The target is the transcriptional repressor MprA from Pseudomonadota.

Target sequence: MSKRIQVPVQSANEPIGNSGIPRLVEMLGLSMRRVAFASTDLLAERLAAHDSTPTRLTALLVIAETPGLKLVELANALGIARSGAVVLVDELEQRGQVKRRPMPGDRRAHSLIATPKGLKILLPLCAVAAECDQQSYGALSQRERQALLKLLDKLVA

Starting binder sequence: MSLEEEYEEAADATADRIDELEEELEESGDEGDEEAEEELDEAEAEAFGPPLPVLRKLVESLHN

Structure prediction before any mutation:
């Protein structure tokens, strides 16, 4: 009779009855990362057909909603470094969607405003974003989406 | 009229107003004048007032 060597299937270290050690998939940060990556990948794919990106669309929206926004305020709103905001504004200016102006009395500060071209392109871009949002999050009811948005706002504030 | 058409009309009006403001500064010869440029910036920011509420409604309606 030949002997077979079999690797033990698994250890006895499985969590016992959920008694105090959450599984990694129940950790909020890991779950949010999984959802965020999937939804951002879809949005990036669809916006690429319109010569845009999720970050560039978000930047244009923030600027359009806040005429005269300072560059540092844009960086803070996007949660990125100032150097990253400079690159985004350069890309938007190159496309004729945003203007930047030096601020009087502070030559290192820049004021930002959307151009008419930037304002007009927002309509189709927002429609794409809304479609992607429905595809990524449509499993949630409208009430659940609003509740989630409020919770996320608490975490960001 | 649809929200899309309302937005496009407001955006066109904003574009026309911004063109007028920049043309007025150019004709006055005050280009580069710090005070005149600040007044232009404020007037342009006000020109964005009308389309913004429509944009917000549009974005809200697309998420419903």
């Amino acid at each position: 009779m030949s002997k077979r060597i079999q690797v033990p299937v698994q250890s006895a270290n499985e969590p016992i009855g959920n008694s105090g050690i959450p599984r990694l998939v129940e950790m909020l940060g890991l779950s949010m990362r999984r959802v965020a990556f999937a939804s951002t990948d879809l949005l990036a794919e669809r916006l690429a057909a319109h010569d845009s990106t999720p970050t560039r669309l978000t930047a244009l929206l923030v600027i359009a909603e806040t005429p005269g926004l300072k560059l540092v305020e844009l960086a803070n709103a996007l949660g990125i470094a100032r150097s990253g905001a400079v690159v985004l504004v350069d890309e938007l200016e190159q496309r004729g969607q945003v203007k930047r102006r030096p601020m009087p009395g502070d030559r290192r500060a820049h004021s930002l405003i959307a151009t008419p071209k930037g304002l007009k392109i927002l309509l189709p871009l927002c429609a794409v974003a809304a479609e992607c949002d429905q595809q990524s999050y449509g499993a949630l009811s409208q009430r659940e989406r609003q509740a989630l948005l409020k919770l996320l706002d608490k975490l960001v504030a | 009229m649809s929200l899309e058409e309302e937005y496009e009309e407001a955006a066109d009006a904003t574009a026309d107003r911004i063109d007028e403001l920049e043309e007025e500064l150019e004709e006055s010869g005050d280009e580069g004048d710090e005070e005149a440029e600040e007044e232009l910036d404020e007037a342009e920011a006000e020109a964005f007032g009308p389309p913004l509420p429509v944009l917000r409604k549009l974005v809200e309606s697309l998420h419903n």

All structures and binding outcomes here are computational estimates, and none has been measured.

Trial 1. The starting binder has no reliable pose on the target, so its contacts are unknown. Is there any binding benefit from G49Y, in its second helix?

Prediction: None; it is a liability. The added aromatic ring brings no dependable pose, so contacts cannot explain the loss.

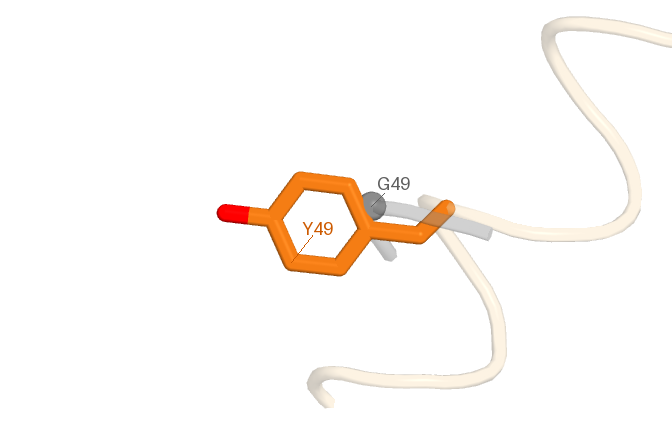
G49Y, with no target residue near enough to draw; close-ups show old side chains gray, new ones orange and target residues blue. These views use one predicted model apiece and draw its polar contacts as dashes; a bond that most other predictions lack is treated as absent in the text.

Trial 2. Could E8H and I18V, both in the starting binder's first helix, weaken the interaction?

Prediction: Yes, they likely weaken it. One removes a negative charge and the other shortens a hydrophobic side chain, but placement remains uncertain and neither can be singled out.

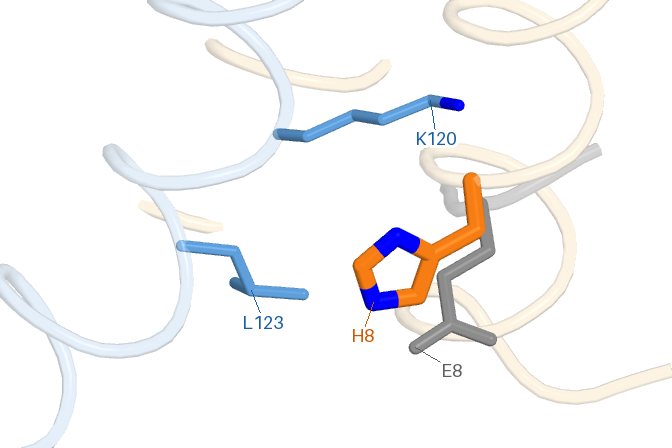
E8H, with target K120 and L123.

Trial 3. True or false: A15K, in the first helix, makes the binder hold less tightly than the starting design.

Prediction: True, it binds less tightly. A long, charged side chain replaces a small one, though without a trustworthy pose the cause is unclear.

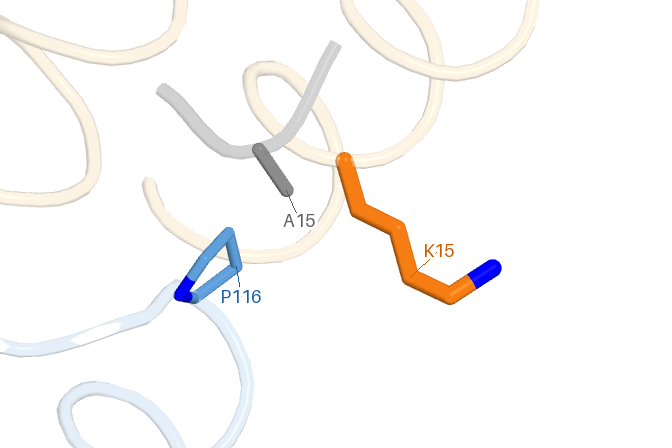
A15K, with target P116.

Trial 4. How would binding shift if the starting binder took on D12E in its first helix and L55M and L58F in its second?

Prediction: It would likely weaken. All three preserve charge or hydrophobic character while changing shape, and no reliable contacts show which matters.

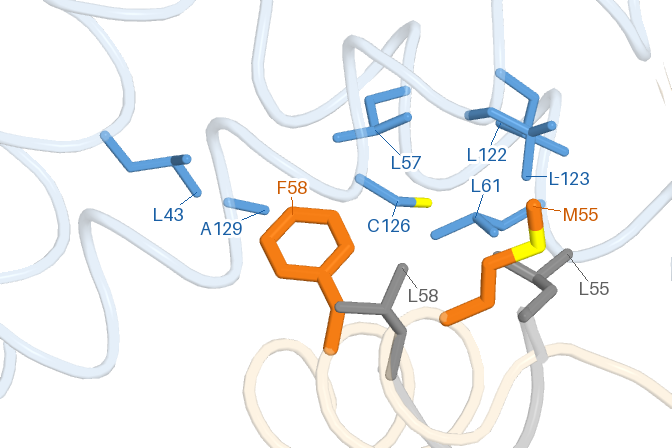
L55M and L58F, with the two binders superimposed, near target L61, L122, L123 and C126.

Trial 5. Briefly, what do E8N, F48S and H63Y together do to the starting design's binding?

Prediction: No appreciable effect. The binder loses an acid and a phenyl ring and gains a tyrosine, yet its position stays uncertain. Opposing effects could be cancelling.

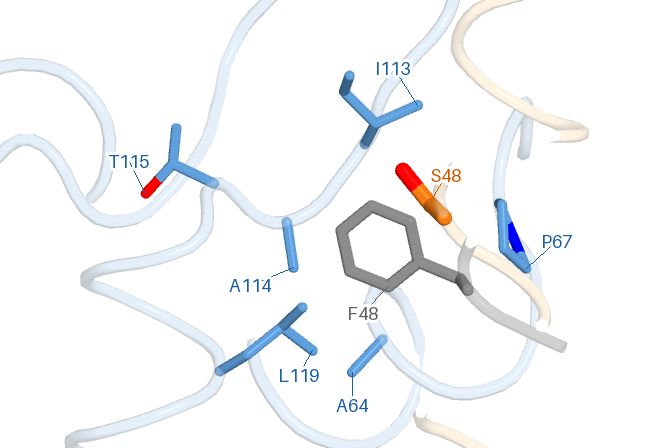
F48S, with target P67, I113, A114 and L119.

Trial 6. Does the starting binder gain anything from E34D and F48Q, both in its second helix?

Prediction: No, the pair hinders binding. Aspartate generally suits helices less well than glutamate, and glutamine is more polar than phenylalanine, but there is no settled pose to test either explanation.

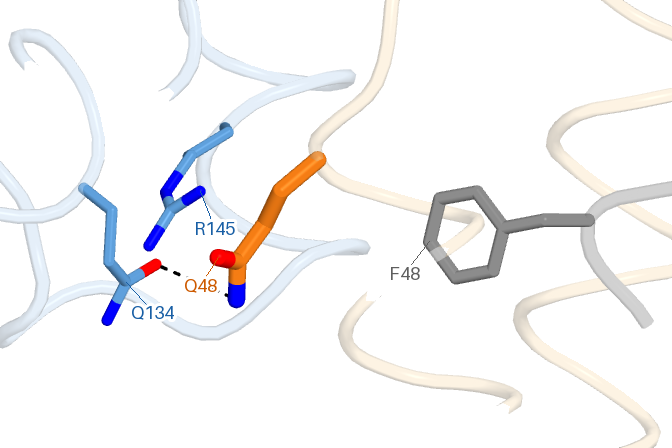
F48Q, with the two binders superimposed, near target Q134 and R145.

Trial 7. Could A15S and F48E, one in each helix of the starting binder, weaken the interaction?

Prediction: Yes, they probably do. Both make nonpolar positions polar, but the pose is again too uncertain to supply a reason.

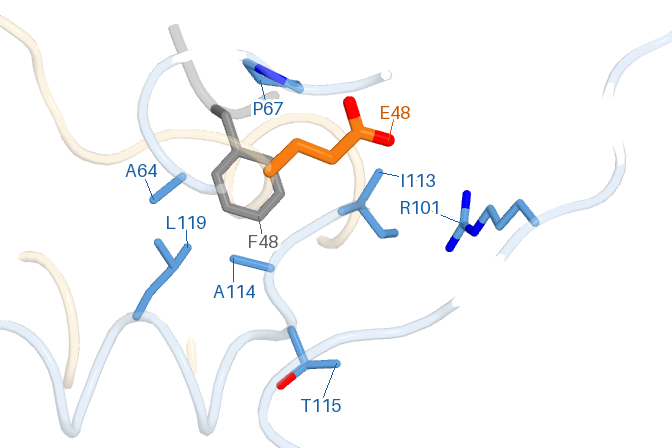
F48E, with target P67, I113, A114 and L119.

Trial 8. True or false: with E8N, L58Y and H63Y, the binder holds less tightly than the starting design, still the best design so far.

Prediction: False; it binds more tightly, and all three substitutions carry forward. A credible pose now appears. Binder Y58 rests on target L123, while binder Y63 lies against target A130, D133 and R145 and hydrogen-bonds to D133. Binder N8 only grazes target K120 and L123.

Tyrosine plausibly suits this helical surface by offering both a broad ring and a hydroxyl. Trial 5 also contained E8N and H63Y, which suggests that adding Y58, keeping F48, or both make the difference.

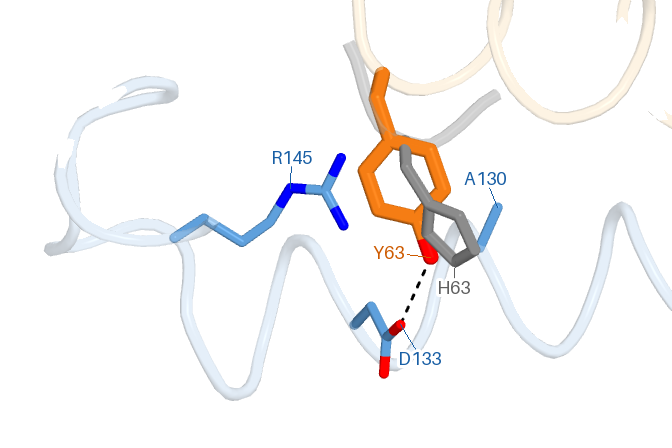
H63Y, with target A130, D133 and R145.

Trial 9. In the best design so far, binder L52 sits against target A64 and E65. How would binding shift with L52M?

Prediction: It would probably strengthen, and M52 is kept. Methionine touches the same two residues, while new contacts form elsewhere: binder D41 with target R101, binder L55 with target C126, and a salt bridge from binder R56 to target E65. The flexible, unbranched side chain may let the second helix settle more closely.

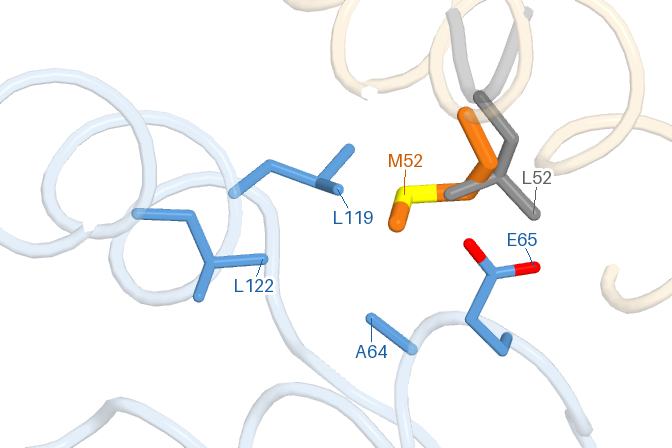
L52M, with target A64, E65, L119 and L122.

Trial 10. Binder D12 forms a salt bridge with target K120, and binder Y63 contacts target A130, D133, Q134 and R145, hydrogen-bonding to D133. What do D12W and Y63T do to binding?

Prediction: They impair it severely, and the pose is no longer reliable. Tryptophan cannot replace the negative charge, and threonine is probably too short to cover the tyrosine's patch. Two anchors seem to go at once, so their shares of the loss are unknown. D12 and Y63 stay.

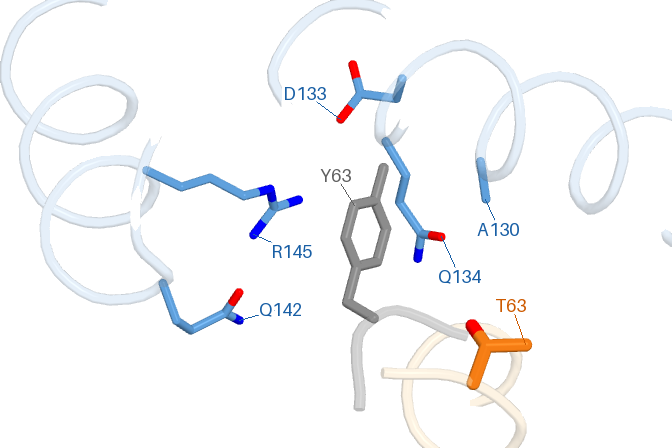
Y63T, overlaid on the earlier pose, with target A130, D133, Q134 and R145.

Trial 11. Binder D41 lies against target R101 and forms a salt bridge with it. Is there any binding benefit from D41Y?

Prediction: Yes, there is a benefit, and Y41 joins the best design so far. The salt bridge disappears and the tyrosine only brushes target S111, so these contacts do not explain the gain. That charge pair appears dispensable.

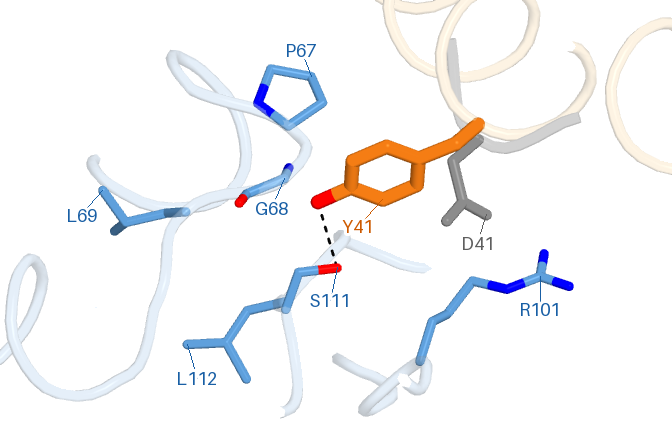
D41Y, with target P67, G68, R101 and S111.

Trial 12. Binder A15 rests on target P116, while binder E38 and Y41 lightly touch target P104 and S111, respectively. Could A15P, E38R and Y41W weaken the interaction?

Prediction: Yes, greatly, and none is kept. Binder R38 and W41 both meet target P104, and W41 also contacts target G68 and hydrogen-bonds to S111. Binder P15, however, has no lasting contact. Despite some gains elsewhere, binder T14 leaves target L119, and binder A45 and F48 leave target P67. Proline may distort the first helix, though the two bulkier residues could also displace the binder.

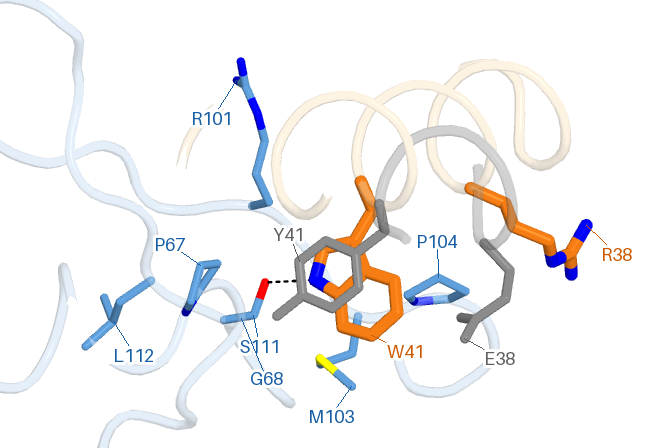
Y41W and E38R, with target G68, R101, P104 and S111.

Trial 13. Binder L40 has no consistent contact with the target. True or false: the L40I variant binds less tightly than the best design so far.

Prediction: False; binding is roughly equal, and L40 stays. Isoleucine makes no regular contact either, so this conservative change probably leaves the interface undisturbed.

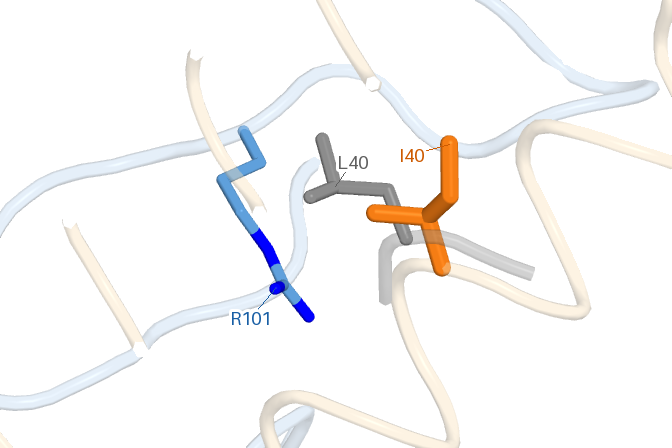
L40I, with target R101.

Trial 14. Binder E4 leans on target L123. How would binding shift with E4R?

Prediction: It would probably not shift, so E4 remains. Arginine meets the same leucine. Tolerance of the charge reversal suggests that this contact uses the side chain's hydrocarbon stem.

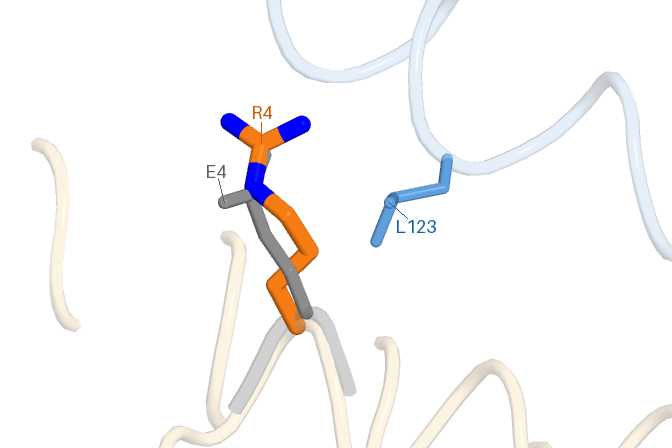
E4R, with target L123.

Trial 15. Binder F48 nestles against target P67, I113, A114 and L119, while binder G49 has no persistent contact. What do F48S and G49Y do to binding?

Prediction: They improve it, and both carry forward. Binder S48 only skims the phenylalanine's former partners, but Y49 now lies on target E65 and P67. Binder I18 gains target P116 and binder M52 gains target L122, while binder A11 loses target L119.

Moving the aromatic ring along by one position may seat both helices better. G49Y alone was unfavorable in trial 1, so any benefit from it seems to depend on S48 or on the substitutions adopted since.

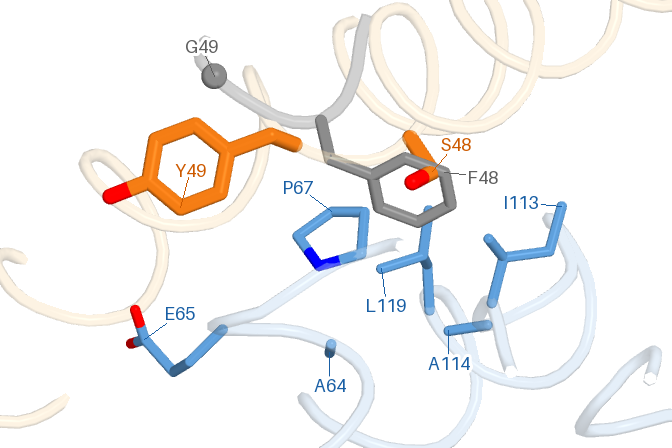
F48S and G49Y, with target E65, P67, I113, A114 and L119.

Trial 16. Binder E4 rests on target L123, binder D16 has no stable contact, and binder P51 just reaches target L119. Is there any binding benefit from E4A, D16E and P51L?

Prediction: None; the set is a liability and is dropped. Binder A4 scarcely reaches target L123, E16 stays clear of the target, and L51 presses on target L119. Binder Y41 and S48 gain contacts, including a hydrogen bond from S48 to the target's A64 backbone. However, binder T14, A45 and Y49 lose target L119, P67 and E65, respectively. The shorter residue at 4 or a helix repositioned by L51 could be responsible.

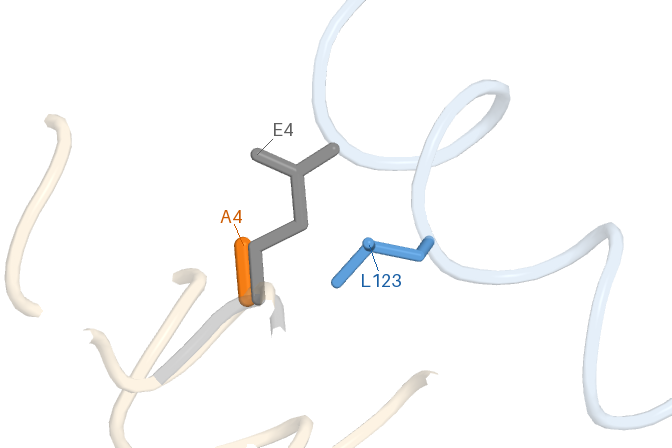
E4A, with target L123.

The best design overall comes from trial 15 and carries E8N, D41Y, F48S, G49Y, L52M, L58Y and H63Y. It has a confidently modelled interface and is predicted to bind far better than the starting design.

Final binder sequence: MSLEEEYNEAADATADRIDELEEELEESGDEGDEEAEEELYEAEAEASYPPMPVLRKYVESLYN

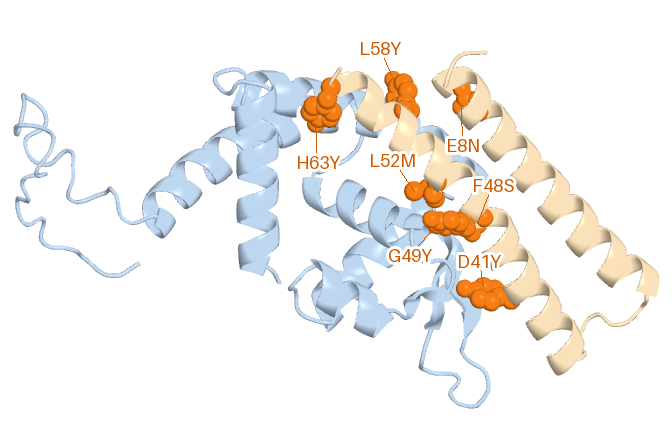
The final complex, with the target pale blue, the binder pale orange and side chains changed from the start as orange spheres.

Against MprA, the predictions favor nonpolar coverage of the target's helical surface from P116 to A130. Binder Y7, T14, A15 and I18 cover target P116, L119 and L123, while binder M52, L55, Y58, V59 and L62 span target L122 to A130. Flexible methionine is preferred to leucine at 52, and a long side chain of either charge appears to suit position 4.

The favored design also places tyrosines where packing and polar groups meet. Binder Y63 hydrogen-bonds to target D133, and binder Y49, beside a small S48, covers target E65 and P67. In the final model, binder Y41 lies against target R101, S111 and I113, hydrogen-bonding to S111 and the L112 backbone. Complementary charges complete the interface: binder D12 pairs with target K120, binder E22 and E44 with target K99, and binder R56 with target E65.

The predictions argue against losing D12 and Y63 together and against replacing binder A15 with lysine, proline or serine, although the last two were tried only in combinations. They also discourage chasing local contacts with larger side chains when established contacts elsewhere are lost.